# Tuning a minibinder against a CdiA tRNA nuclease domain

The target was the tRNA nuclease CdiA C-terminal domain-containing protein from Uliginosibacterium sp.

Target sequence: MYDIKTVKGKNGVYQNIRESLKKGQPDRFIIDGDYGGLTRELLDSEIARLERNGRSPTEIIAILGDGSIIYWP

Starting minibinder: MSLEEVKKLFSEFIKALEEYRKNRTKENRAKVREAKAKFAEAINVVGVSQEEMKEIVKSFRAANGSKYFRFAS

Every structure and binding outcome here was computed, and nothing was measured.

## The faces of the three helices

The first mutant, N44M/Q50I, was predicted to be strongly harmful compared with the starting design. In binder helix 2, Asn44 had touched target Met1 and hydrogen bonded to the backbone of target Tyr2. In helix 3, Gln50 had rested against target Glu59. Both polar amides became hydrophobic, which may have cost useful polar interactions, but the mutant could not be placed reliably on the target.

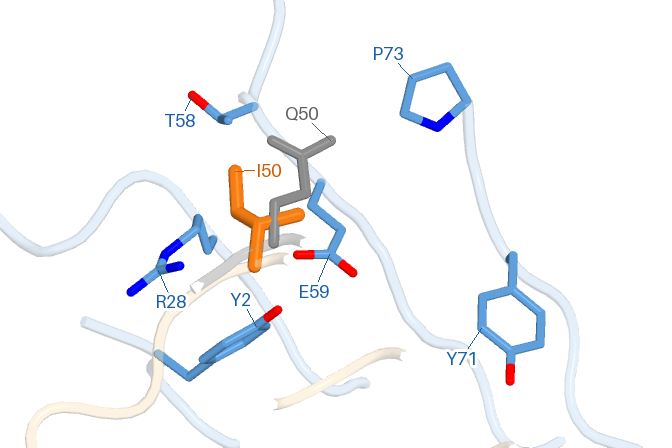
Q50I near target Tyr2, Glu59 and Tyr71, with the old side chain in gray, the new one in orange and target residues in blue. Dashes in these pictures mark polar contacts in a single prediction; only those that persist from model to model count as bonds in the text.

Q50K/A72D had a negative predicted effect. Binder Lys50 still lay against target Glu59, but the hydrogen bond from its backbone to target Tyr71 was gone, and binder Met53 and Val57 lost contact with target Glu59 and Ile61, respectively. Position 72, in the binder's tail, only grazed the target with either side chain. A looser seat for helix 3 may explain the result.

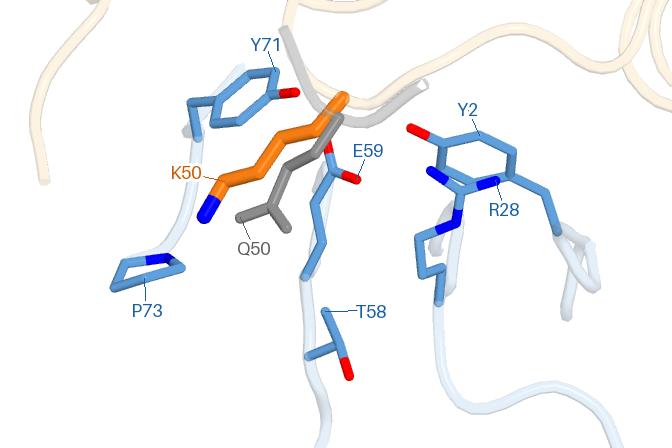
Q50K with target Arg28, Glu59 and Tyr71.

For N44Y/M53K, the predicted effect was strongly negative, and no dependable complex emerged. Binder Met53, in helix 3, had nestled among target Tyr2, Glu59 and Ile61. Lysine might seem a good partner for the glutamate, but its charge would also sit beside an aromatic ring and a hydrophobic side chain. The bulky replacement of binder Asn44 could equally have been responsible.

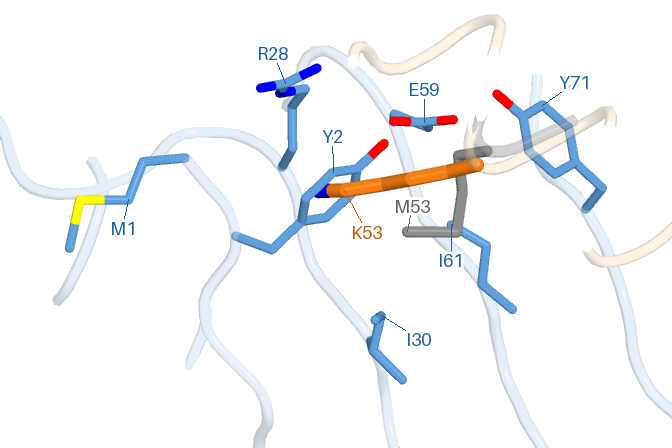
M53K among target Tyr2, Ile30, Glu59 and Ile61.

L17E/R21K, both in helix 1, was predicted to be harmful. Binder Leu17 had leaned on target Asp34 and Ile63, whereas Glu17 brought a negative charge close to target Asp32 and Asp34. Binder Lys21 preserved the arginine's salt bridge to Asp34 and added a hydrogen bond to the backbone of target Gly65. Repulsion at position 17 therefore seemed the likelier cause.

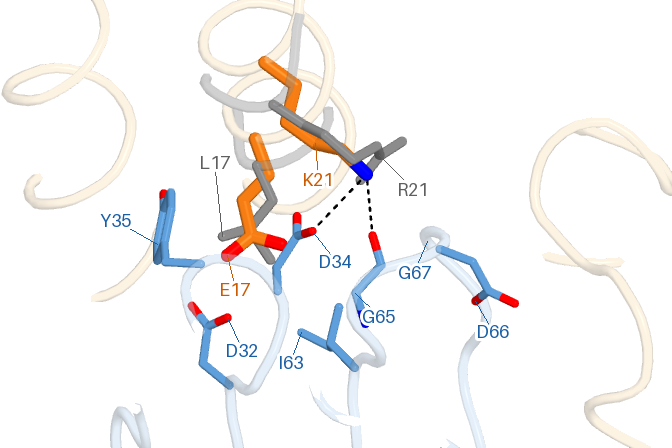
L17E/R21K beside target Asp32, Asp34, Ile63 and Gly65.

## The short strand and the neighboring helices

K58R/F69V was predicted to be helpful and replaced the starting design as the running best. Position 58, in helix 3, had no lasting target contact before or after. In the binder's short strand, Phe69 had also lacked one, but Val69 settled against target Ile69.

New backbone hydrogen bonds joined binder Tyr68 to target Ile69, and binder Arg70 to target Ile69 and Tyr71, while binder Arg61 gave up its bond to the Ile69 backbone. Valine branches near the backbone and favors extended strands, so it plausibly helped the two chains pair as in a beta sheet, although it was not tested alone.

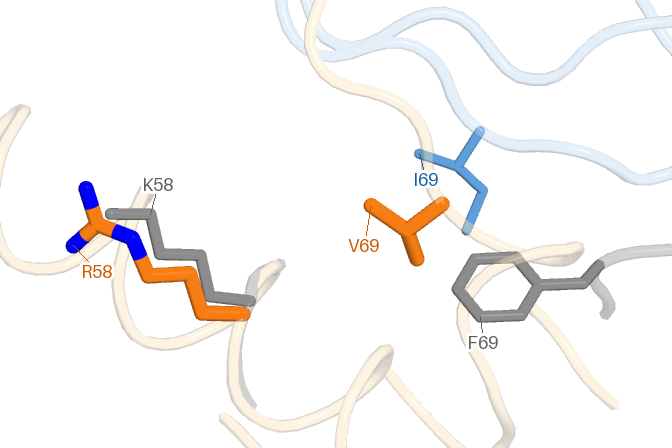
K58R/F69V with target Ile69.

Built on that design, F39I/S73T had a strongly negative predicted effect. Binder Phe39, in helix 2, had contacted target Ile30, and the terminal Ser73 had hydrogen bonded to the backbone of target Pro73. Isoleucine is shorter than phenylalanine and may have filled the space poorly, but the mutant's position was too uncertain to check this.

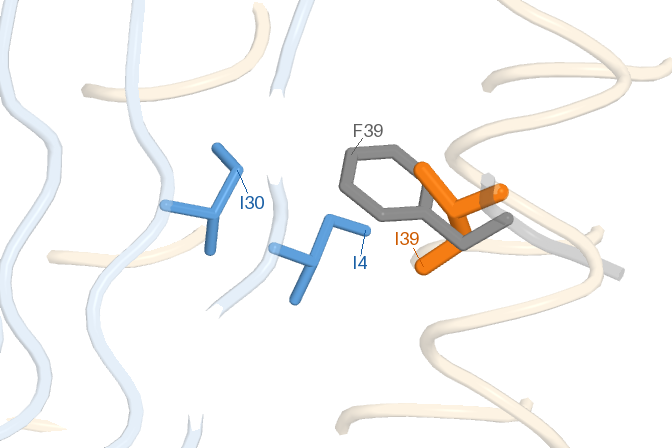
F39I next to target Ile4 and Ile30.

Y20F/M53K was predicted to be very harmful, leaving no trustworthy arrangement of the two chains. Binder Tyr20, in helix 1, had touched target Tyr35, and phenylalanine removed only its hydroxyl. Lysine again put a charge where binder Met53 had met target Tyr2, Glu59 and Ile61. That was the more drastic chemical change and the more likely culprit.

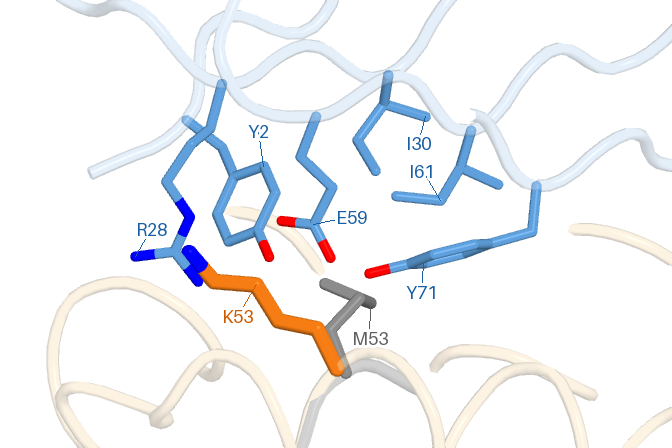
M53K with target Tyr2, Glu59, Ile61 and Tyr71.

The predicted effect of F13L/K36D was strongly negative. Binder Phe13 had rested on target Ile63, while the smaller Leu13 only brushed target Ile30 and Ile61. Binder Lys36 had lain against target Ile4, but Asp36 met target Met1, Tyr2 and Ile30 as the whole binder shifted. Despite some new contacts, binder Phe10, Ile14 and Ile43 came away from target Ile69, Ile63 and Tyr2, respectively, suggesting a poorer hydrophobic fit.

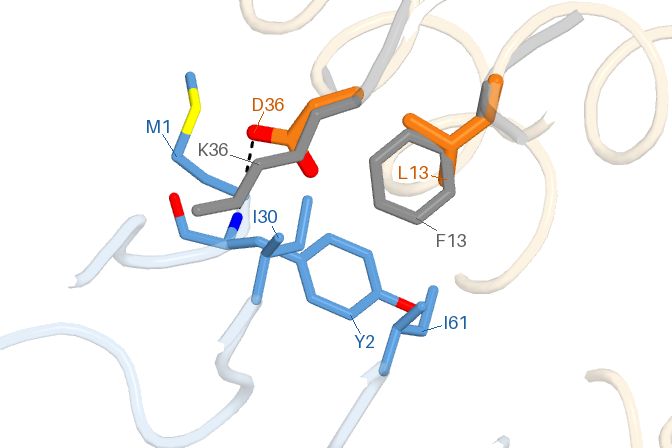
F13L/K36D with target Met1, Tyr2, Ile30 and Ile61.

K54R/F60L, both in helix 3, was predicted to be harmless, performing about as well as the running best, and was not carried forward. Binder Arg54 lay against target Tyr71 just as lysine had. Leu60 barely reached target Ile69, which Phe60 had covered, and binder Phe10 lost that contact too. Binder Phe39 gained a contact with target Ile4, perhaps offsetting the losses.

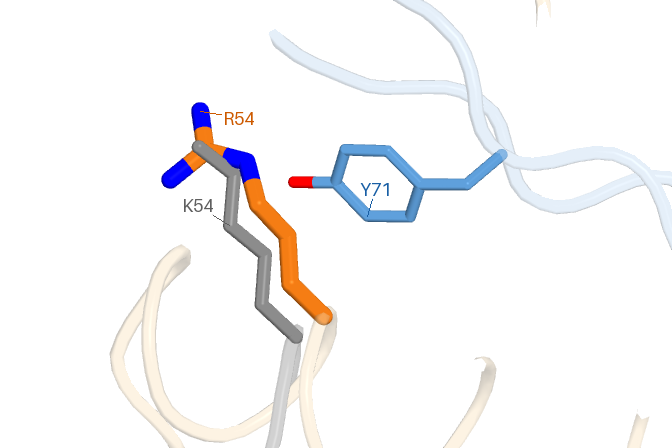
K54R beside target Tyr71.

N44L/Q50L was predicted to do severe harm, and its docking could not be resolved. As in the first mutant, hydrophobic side chains replaced both binder amides. Leucine cannot reproduce the side-chain hydrogen bond from Asn44 to the backbone of target Tyr2, and it offers nothing polar to target Glu59, the neighbor of Gln50. Either change could have mattered.

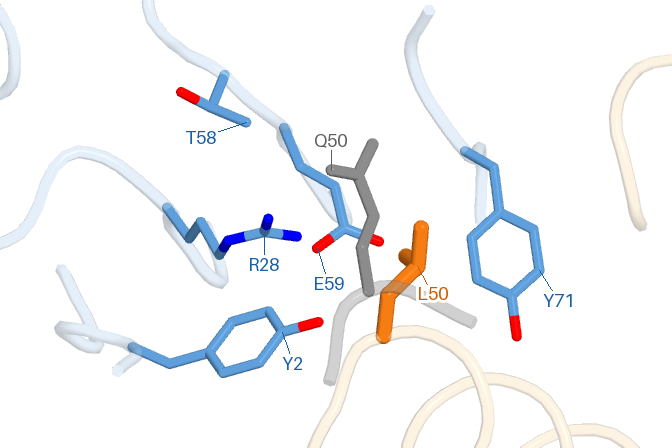
Q50L near target Arg28, Glu59 and Tyr71.

Y68K/R70V had a positive predicted effect and became the running best. Binder Lys68, in the loop before the strand, kept the backbone bond to target Ile69. Val70 kept the backbone bonds to target Ile69 and Tyr71 and the packing against target Ile70. Elsewhere, binder Phe13 lost touch with target Ile63, so the contacts did not explain the gain. Valine may simply have suited a strand and a hydrophobic neighbor better than arginine.

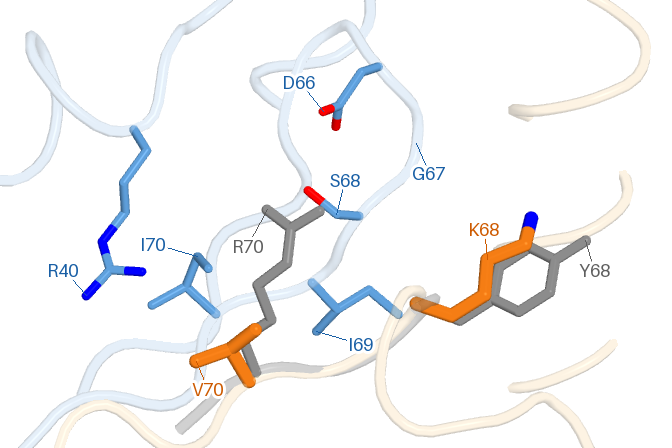
Y68K/R70V alongside target Arg40, Ser68, Ile69 and Ile70.

## Around target Tyr2, Ile61 and Ile63

With N44Y/M53Y, the predicted effect was strongly negative, and no reliable binding mode was found. Binder Asn44 had bonded to the backbone of target Tyr2, and the flexible Met53 had fitted against target Tyr2, Glu59 and Ile61. Two rigid rings may have crowded this region. Together with the lysine mutants, this hinted that position 53 needed both flexibility and hydrophobicity.

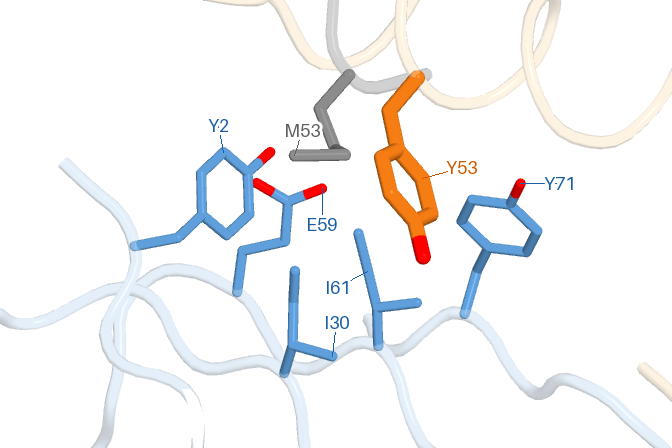
M53Y among target Tyr2, Ile30, Glu59 and Ile61.

I43K/K54M was predicted to be strongly harmful. Binder Ile43 had packed against target Tyr2, and Lys54 against target Tyr71. Methionine could in principle mimic the hydrocarbon stem of lysine, so the new charge at position 43 seemed the greater disruption, though there was no credible complex to inspect.

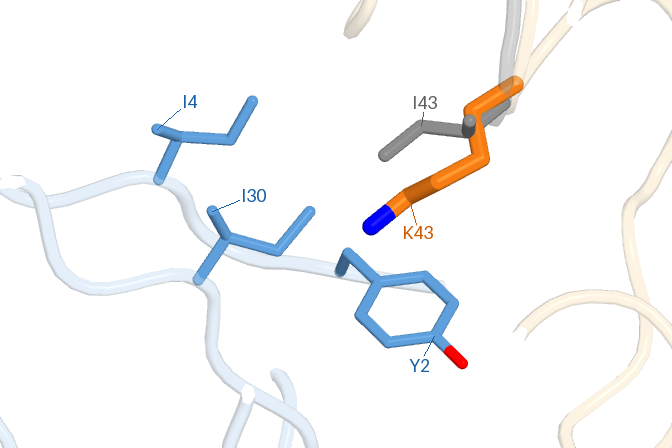
I43K facing target Tyr2, Ile4 and Ile30.

In helix 1, F10V/L17I had a large negative predicted effect and left the binder without a well-defined placement. Binder Phe10 had reached target Ile69, and Leu17 had contacted target Ile63. Both replacements were hydrophobic, but valine has less reach than phenylalanine, and branching near the backbone tends to suit helices less than strands. Shape may thus have mattered as much as hydrophobicity.

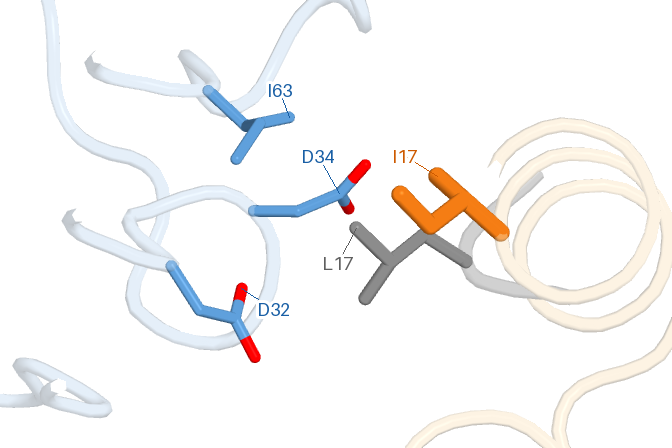
L17I near target Asp32, Asp34 and Ile63.

## From target Tyr71 across to Ile4

Q50H/K68L was predicted to be harmful. Binder His50 kept the glutamine's contact with target Glu59, added one with target Tyr71 and hydrogen bonded to both. Leu68 retained the backbone bond to target Ile69. These contacts did not account for the decline, a reminder that extra hydrogen bonds need not improve a design.

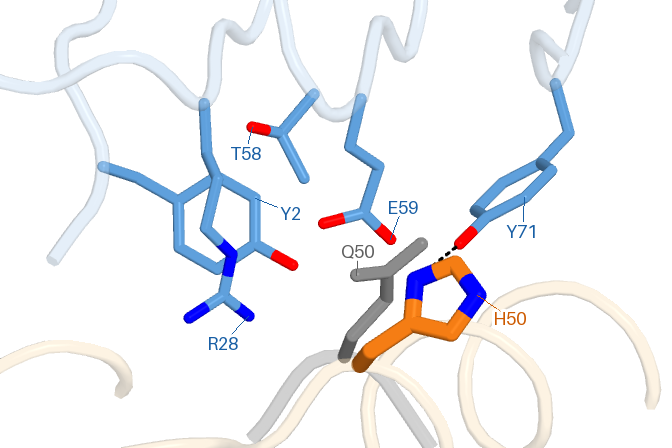
Q50H with target Thr58, Glu59 and Tyr71.

For K68Y/F71Y, the predicted effect was negative. Returning binder position 68 to tyrosine left it skimming target Ser68 and Ile69 without its backbone bond, while the binder's new Tyr71 met target Tyr71 as phenylalanine had. The strand pairing may have frayed. However, Tyr68 had made that bond in an earlier design, so tyrosine alone did not rule it out.

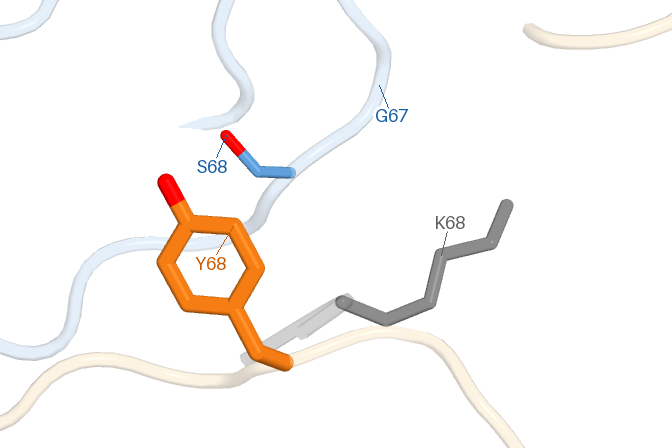
K68Y beside target Gly67 and Ser68.

Y20N/A40V was predicted to be helpful and became the running best. Binder Asn20 gave up the tyrosine's contact with target Tyr35, while Val40, in helix 2, presented a larger hydrophobic side chain to target Ile4 than alanine had. Binder Lys36 gained a salt bridge with target Asp32 and Phe13 returned to target Ile63, although binder Arg29 and Phe39 left target Tyr35 and Ile30. Fuller packing or better charge pairing could explain the gain, and neither mutation could be credited alone.

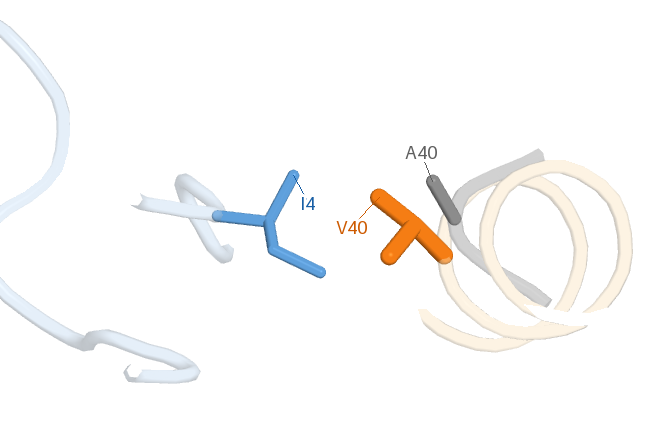
A40V against target Ile4.

## What this target wants from a binder

The overall best design carried Y20N/A40V/K58R/Y68K/F69V/R70V. It was predicted to be far better than the start, with a confidently modelled interface.

Final sequence: MSLEEVKKLFSEFIKALEENRKNRTKENRAKVREAKAKFVEAINVVGVSQEEMKEIVRSFRAANGSKKVVFAS

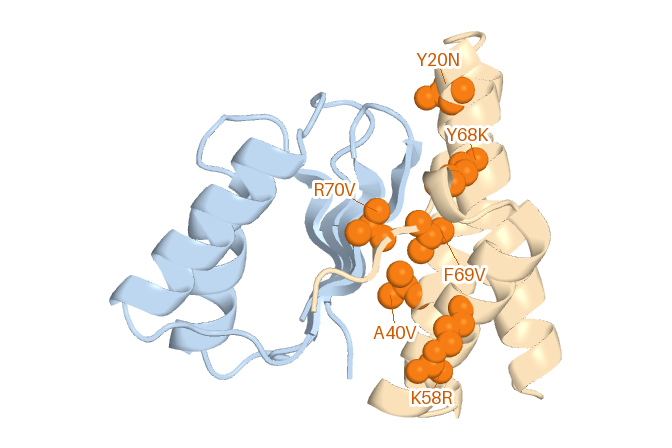
The whole final complex, with the target in pale blue, the binder in pale orange and side chains that differ from the start as orange spheres.

The predictions favored a binder strand paired, backbone to backbone, with target Ile69 and Tyr71. Valines at binder positions 69 and 70 suited this strand and lay against target Ile69 and Ile70, with Lys68 and Phe71 on either side.

Across the helices, they favored well-fitted hydrophobic side chains: binder Phe10, Phe13, Ile14 and Leu17 over target Ile63 and Ile69, Val40 on target Ile4, Ile43 on target Tyr2 and Ile30, and a flexible Met53 by target Tyr2 and Ile61. Positive binder residues complemented the acidic patch, with Arg21 and Arg24 at target Asp34 and Lys36 at target Asp32. The binder's amides Asn44 and Gln50 were best left beside target Tyr2 and Glu59.

Because mutations always came in pairs, each single-position preference remained an inference. With that caveat, the predictions argued against acidic residues at binder positions 17 and 36, lysine at 43 or 53, bulky or hydrophobic replacements for the two amides, and smaller side chains in place of the phenylalanines at 10, 13 and 39.